# Fitting a minibinder to an aromatic patch on a streptococcal SRPBCC protein

A phenylalanine on a target helix, one of five in a short stretch, lies where two binder helices meet. The target is an SRPBCC family protein from Streptococcus, and the site includes this greasy helix and a neighbouring loop.

Target sequence: MKTYTDKLVVNMKAEVAWEALKMMDKWLPNLSTNQAIHFEGGEDFFYEGRKYDIVTKEGIKMSCEISEVNEEAFWIEIHARHSLLHSILNCQVIPLTSSSCQLVRTQSYPGFVGFLFNLFFKRREAGETSEYLEVWKNYAQNQFQTL

Starting binder: SIRELIVRLAEKYEEEFPNDGDPEDIRRLLLREAKEYKKEYEEELSEEEKEKIKEMIRAISSYNGKQIKDFAQFIKIFKRSYLKSQ

Predicted starting complex, target first:
Amino acid sequence: MKTYTDKLVVNMKAEVAWEALKMMDKWLPNLSTNQAIHFEGGEDFFYEGRKYDIVTKEGIKMSCEISEVNEEAFWIEIHARHSLLHSILNCQVIPLTSSSCQLVRTQSYPGFVGFLFNLFFKRREAGETSEYLEVWKNYAQNQFQTL
Amino acid sequence: SIRELIVRLAEKYEEEFPNDGDPEDIRRLLLREAKEYKKEYEEELSEEEKEKIKEMIRAISSYNGKQIKDFAQFIKIFKRSYLKSQ
Repeated sequence: MKTYTDKLVVNMKAEVAWEALKMMDKWLPNLSTNQAIHFEGGEDFFYEGRKYDIVTKEGIKMSCEISEVNEEAFWIEIHARHSLLHSILNCQVIPLTSSSCQLVRTQSYPGFVGFLFNLFFKRREAGETSEYLEVWKNYAQNQFQTL
Repeated sequence: SIRELIVRLAEKYEEEFPNDGDPEDIRRLLLREAKEYKKEYEEELSEEEKEKIKEMIRAISSYNGKQIKDFAQFIKIFKRSYLKSQ
């Protein structure tokens, strides 16, 4: 199973980046690949077991679940599914200094259809795979006014 | 290549089942074409590619009817992506 890891060093405390990650419902629709996010309930998005849907620009609905949260490690795991396609996403914030951290995103597509998906939608535009990290960073900066 | 096989499968699927089809007929088409492709290109395919084709054949053989129809839709999408990238 092939995995794809992207990293971005940012000038903010790890706790700030983590709080921004927990507000992903606010910025996931800003990704160029996404059209909409849908979920039940009103106020509290982020918790272990949270289910939500991402509708892509192509109209594909990915059924997602935050399957694991580790607050101490600033780490989450998300499973997304559409029929035979399964995606596993891990995000982590790694502290570097008192005012900087590294955002880490790892993604994999298990199974044969996942293999085909990677084969046909290869990450040829690496900047697009890092868009997730850039949008996450920008949200954190705008929301919490970090430098 | 695996990409060429998938494109060929999608083309055959679209040709044979323009108005949807019975899952078992679709399965039969996909298995036949995959096996013929592997035999036809035996000497050009790498051992890794041959193993992936075997894996695909096993998967198609094990899918239920809904999964067969879903797989057929996925390979159509993959074909469109491949042709655009050409």

Every structure and binding outcome here is computed, not measured. The target helix presents F112 through F121, and the loop presents S83 and L84. Each step changes binder residues in the current lead, the best design so far.

## The binder's contact helices

Q: Binder I2 touches target L119, Y63 touches target L84, and F78 sits among target L116, F117, F120 and F121. Would I2->K, Y63->F and F78->W hurt binding?

A: Yes, they are predicted to hurt badly. No reliable bound arrangement emerges. Tryptophan may crowd its neighbours and lysine may suit a leucine poorly, but the changes cannot be judged separately.

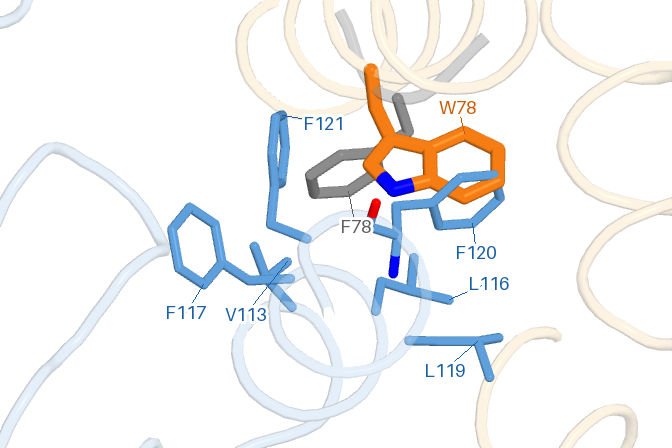
F78->W laid onto the earlier design's pose near target L116, F117, F120 and F121, with the old side chain gray, the new one orange and target residues blue. Only one of the repeated predictions is pictured each time, with dashes for its possible hydrogen bonds; only those that persist from model to model count as bonds in the text.

Q: Binder I6 meets target L116 and F120, Q67 meets target L84, and F74 spans target H82 through L85 and V113. Do I6->M, Q67->I and F74->L make a better binder?

A: No, a poorer one is predicted. M6 and I67 keep their partners, but L74 only grazes target H82, L84 and L85. Binder A59 gains target F112, while R3, D70 and F71 each lose some packing. The combination may loosen the fit.

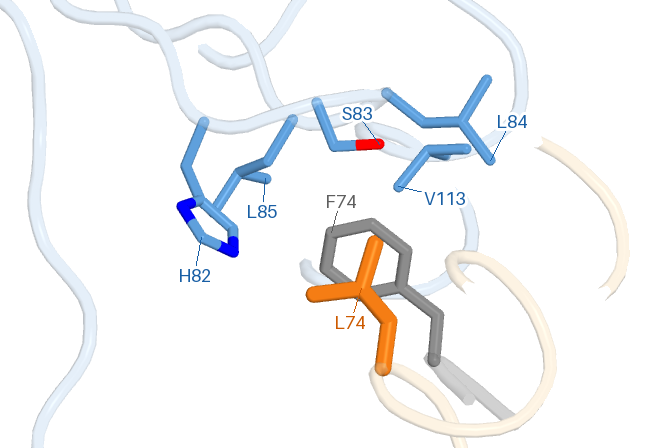
F74->L beside target H82, S83, L84, L85 and V113.

Q: Binder R3 lies against target L119 and F120 and hydrogen-bonds to the L119 backbone. I6 touches target L116 and F120, and M56 touches target F112. Are R3->Y, I6->M and M56->I a gain, a loss or neutral?

A: A large predicted loss. The binder cannot be placed with confidence, so no contacts explain the result.

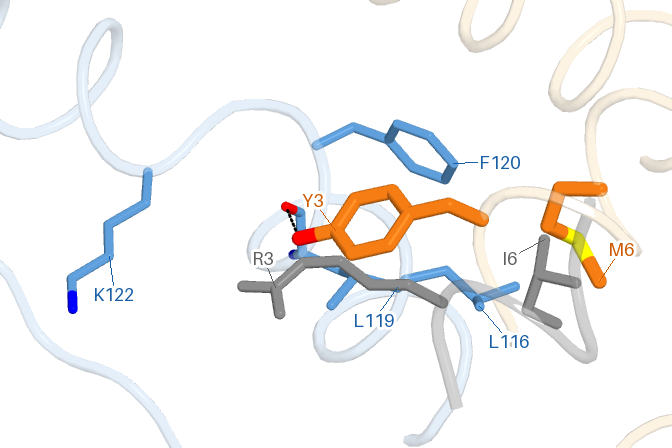
R3->Y and I6->M near target L116, L119 and F120.

Q: Binder R3 still holds target L119 and F120, with its backbone hydrogen bond. Where does R3->Q alone stand against the current lead?

A: Ahead in predicted binding, and it becomes the current lead. Q3 touches both residues, without the hydrogen bond in this model. A shorter, uncharged side chain may sit more comfortably beside them.

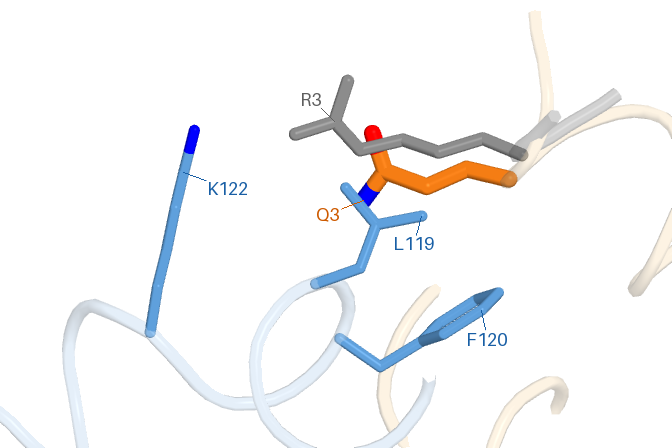
R3->Q beside target L119, F120 and K122.

## Along the target helix

Q: Binder K52 rests on target F115, and E55 on target F112. Would K52->W and E55->L weaken binding?

A: Yes, a large drop is predicted. W52 reaches both rings, but L55 has no lasting contact. Binder I77 gains target I60, and F71 loses target V113. Extra hydrophobic surface apparently does not ensure a better fit.

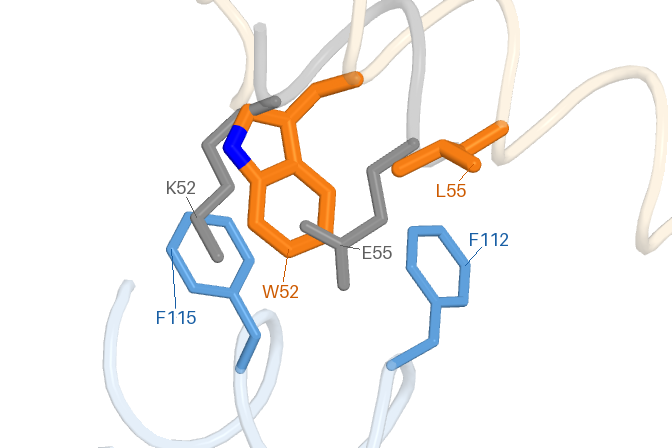
K52->W and E55->L beside target F112 and F115.

Q: Binder K52 and E55 meet those same rings, while D70 touches target S83 and L84 and hydrogen-bonds to S83. Is the version with K52->R, E55->L and D70->N a better binder?

A: No, it is predicted to be far poorer. R52 keeps target F115, N70 keeps the hydrogen bond but leaves target L84, and L55 again finds no steady partner. Both this step and the previous one include E55->L, which makes it a suspect without isolating it.

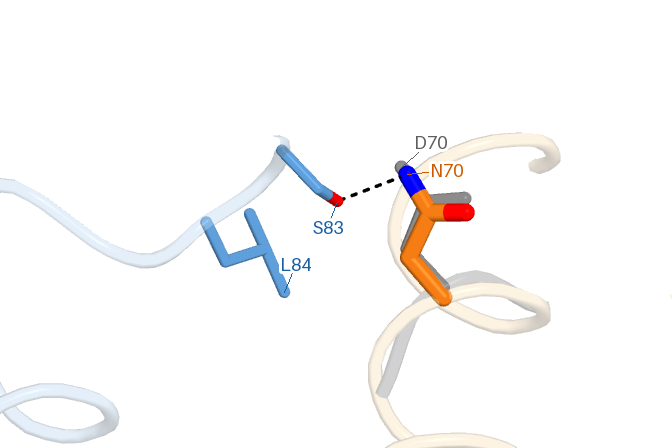
D70->N beside target S83 and L84.

Q: Binder I6 touches target L116 and F120, while A59 has no regular target contact. Should we call I6->V with A59->K a gain, a loss or neutral?

A: A predicted gain, and both join the current lead. V6 keeps both partners and K59 reaches target F112, although binder F71 loses target V113. Lysine can lay its carbon chain against a ring while leaving its charge in water. That may help here, as may the smaller valine.

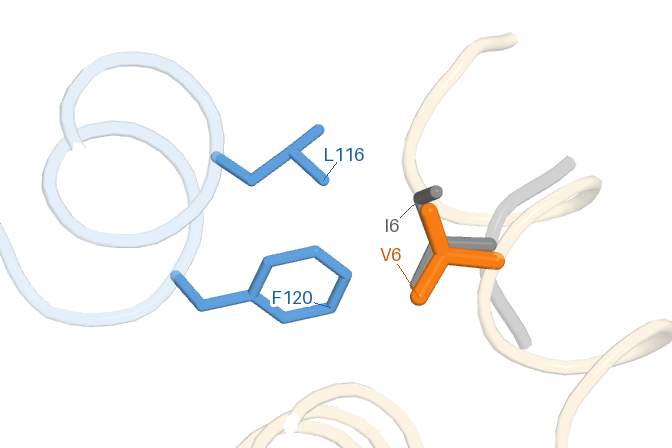
I6->V beside target L116 and F120.

Q: Binder Q3 lies against target L119 and F120. Where does Q3->K place the design?

A: Behind the current lead in predicted binding. K3 touches the same pair, so the contacts do not explain it. Together with the arginine result, this suggests some cost to positive charge here.

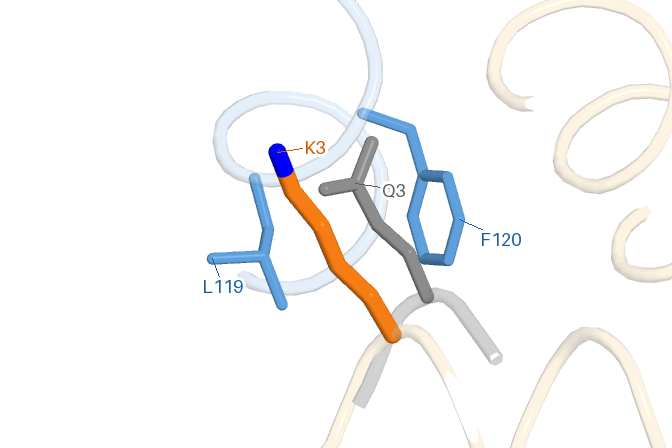
Q3->K beside target L119 and F120.

Q: Binder E55 and M56 touch target F112, and F78 meets target L116, F117, F120 and F121. Would E55->N, M56->Q and F78->A harm binding?

A: Yes, severely, by prediction. Q56 keeps target F112, N55 only brushes it, and A78 retains just target F120. Binder F74 trades target H82, S83 and L84 for L116 and F117, perhaps shifting toward the hollow left by the missing ring.

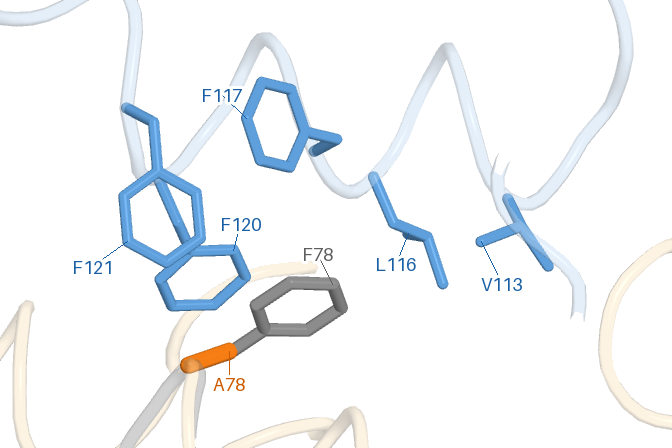
F78->A among target L116, F117, F120 and F121.

Q: Binder I2 touches target L119, Q3 touches target L119 and F120, and D70 holds target S83 and L84. Do I2->Y, Q3->L and D70->E improve on the current lead?

A: No, predicted binding is much poorer. Y2 spreads over target F115, L116 and L119, while L3 and E70 preserve their contacts, including the hydrogen bond to S83. But binder V6, F71 and I77 lose target L116, L84 and F121, respectively. Added bulk at one edge may unseat the rest.

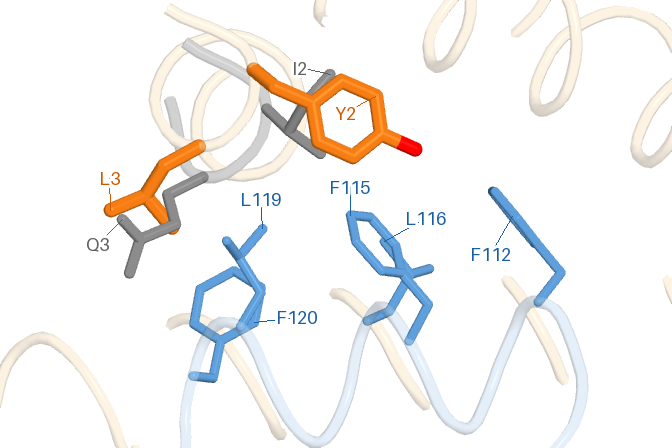
I2->Y and Q3->L near target F115, L116, L119 and F120.

Q: Binder Q3 meets target L119 and F120, whereas L5 and E44 have no steady target partners. Are Q3->E, L5->A and E44->S a gain, a loss or neutral?

A: A predicted loss. E3 keeps only target L119, and binder I2 moves from target L119 to F115. A carboxylate may dislike this greasy edge, though the other changes could affect the binder's own fold.

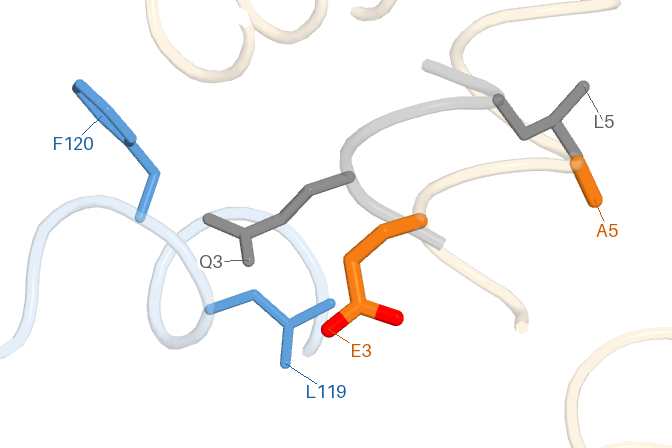
Q3->E and L5->A with target L119 and F120.

## Binder helix 4 and its neighbours

Q: In the current lead, binder S81 touches target F121 and hydrogen-bonds to the backbone of target F120. Where does S81->A stand?

A: About level in predicted binding, so the current lead stays. A81 still touches F121 but has no hydroxyl. The hydrogen bond seems to add little, perhaps because water can replace it.

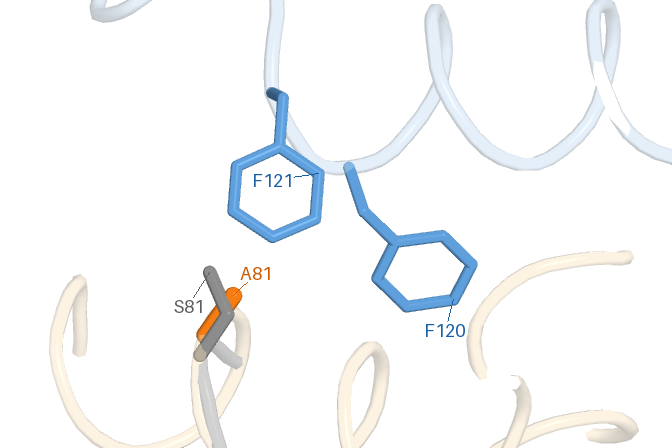
S81->A beside target F120 and F121.

Q: Binder Q3 touches target L119 and F120, F71 bridges target L84 and L116, and F78 nestles among target L116, F117, F120 and F121. Would Q3->M, F71->M and F78->R hurt?

A: Yes, predicted binding falls sharply, and no dependable complex emerges. Burying arginine's charge among hydrophobic side chains is a plausible cause, though the two methionines may contribute.

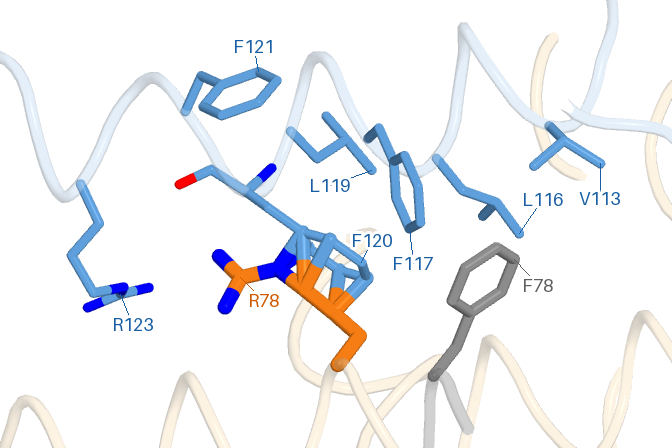
F78->R near target L116, F117, F120 and F121.

Q: Binder Q3 meets target L119 and F120, M56 meets target F112, and S81 meets target F120 and F121. Do Q3->W, M56->Y and S81->Y give a better binder?

A: No, a far poorer one is expected. Its position on the target is too uncertain to read contacts from. Three large rings may be more than the interface can accommodate.

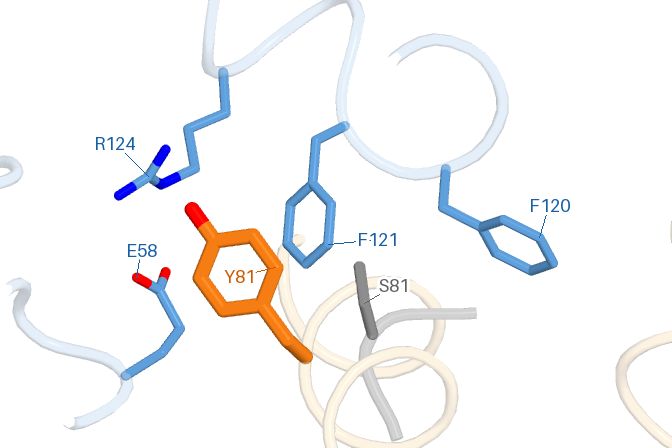
S81->Y laid onto the earlier design's pose near target E58, F120, F121 and R124.

Q: Binder F74 covers target H82 through L85 and V113, I75 has no steady target contact, and S81 meets target F120 and F121. Are F74->L, I75->L and S81->A a gain, a loss or neutral?

A: A predicted gain, and all three enter the current lead. L74 touches target S83 and L84, L75 has no steady partner, and A81 keeps target F121. Binder M56 gains target L116, while V6 loses it, I77 loses target F121, and D70 loses its hydrogen bond to target S83.

These contacts do not readily explain the gain. S81->A alone is neutral, and F74->L also appears in a poorer variant, so the benefit may come from L75 or from the three settling together.

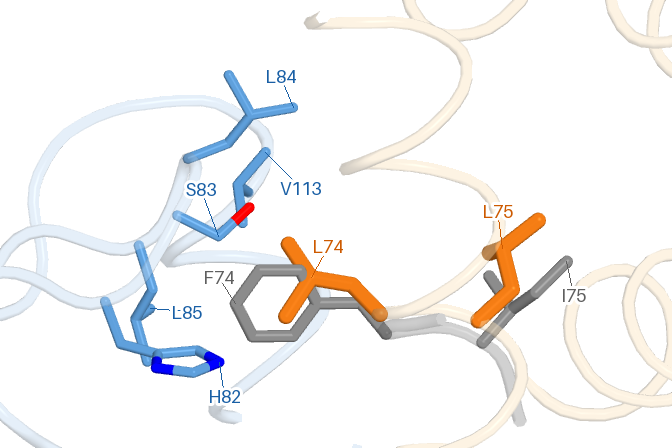
F74->L and I75->L with target H82, S83, L84, L85 and V113.

Q: Binder Q3 touches target L119 and F120 and now hydrogen-bonds to the L119 backbone. D20 has no regular target contact, and K59 rests on target F112. Where do Q3->K, D20->G and K59->Q leave the design?

A: Roughly level by prediction, and the current lead is kept. K3 and Q59 preserve those contacts, including the hydrogen bond. Lysine's earlier cost at position 3 may depend on its surroundings, or be offset by the other changes.

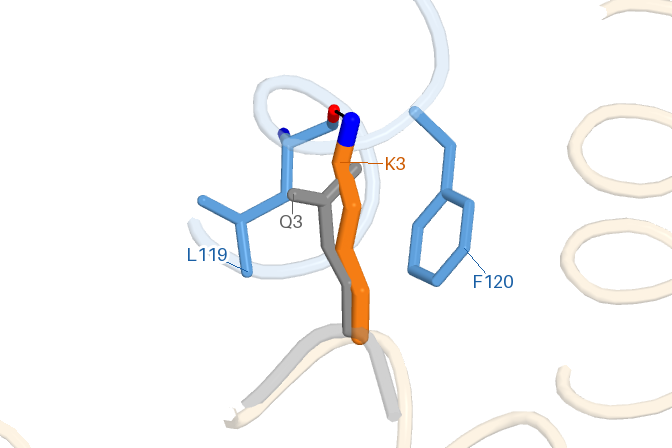
Q3->K beside target L119 and F120.

Q: Binder K52 touches target F115, M56 touches target F112 and L116, and F78 meets target L116, F117, F120 and F121. Would K52->L, M56->I and F78->I damage binding?

A: Yes, a large loss is predicted. L52 keeps target F115, but I56 and I78 both lose target L116. Contacts shift elsewhere too: binder Q3 leaves target L119, Q67 leaves target L84, and L74 trades target S83 for V113. The branched isoleucines may lack the reach of the residues they replace.

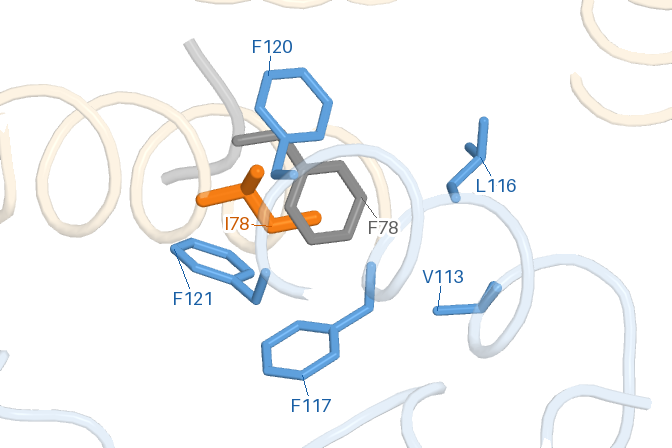
F78->I among target L116, F117, F120 and F121.

## The whole interface

The best design carries R3->Q, I6->V, A59->K, F74->L, I75->L and S81->A. It is predicted to bind far better than the start, with a confidently modelled interface.

Final binder: SIQELVVRLAEKYEEEFPNDGDPEDIRRLLLREAKEYKKEYEEELSEEEKEKIKEMIRKISSYNGKQIKDFAQLLKIFKRAYLKSQ

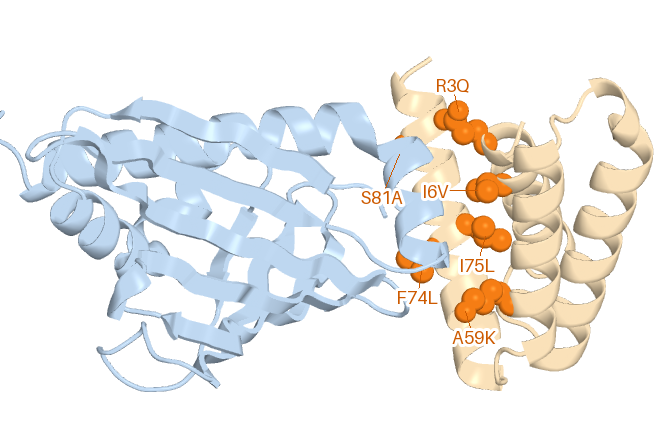
The final complex, with the target pale blue, the binder pale orange and side chains that differ from the start as orange spheres.

The predictions favor a hydrophobic centre on binder helix 4. F78 meets target L116, F117, F120 and F121, while F71 bridges target L84, V113 and L116. Binder M56 reaches target F112 and L116 from helix 3. Every variant replacing one of these three fares far worse, although each also carries other changes.

Around that centre, the predictions favor modest hydrophobic side chains: binder I2 on target L119, V6 on target F120, L74 on the target loop, and A81 on target F121, where serine also serves. At the rim they favor polar residues that can also pack: binder Q3 beside target L119 and F120, K52 on target F115, E55 and K59 on target F112, and D70 at the loop. Only the preference for glutamine at position 3 rests on single changes.

The predictions argue against adding large aromatic rings, replacing rim residues with greasy ones, or shrinking, enlarging or charging position 78. They favor a closely fitted hydrophobic centre with a flexible, polar border.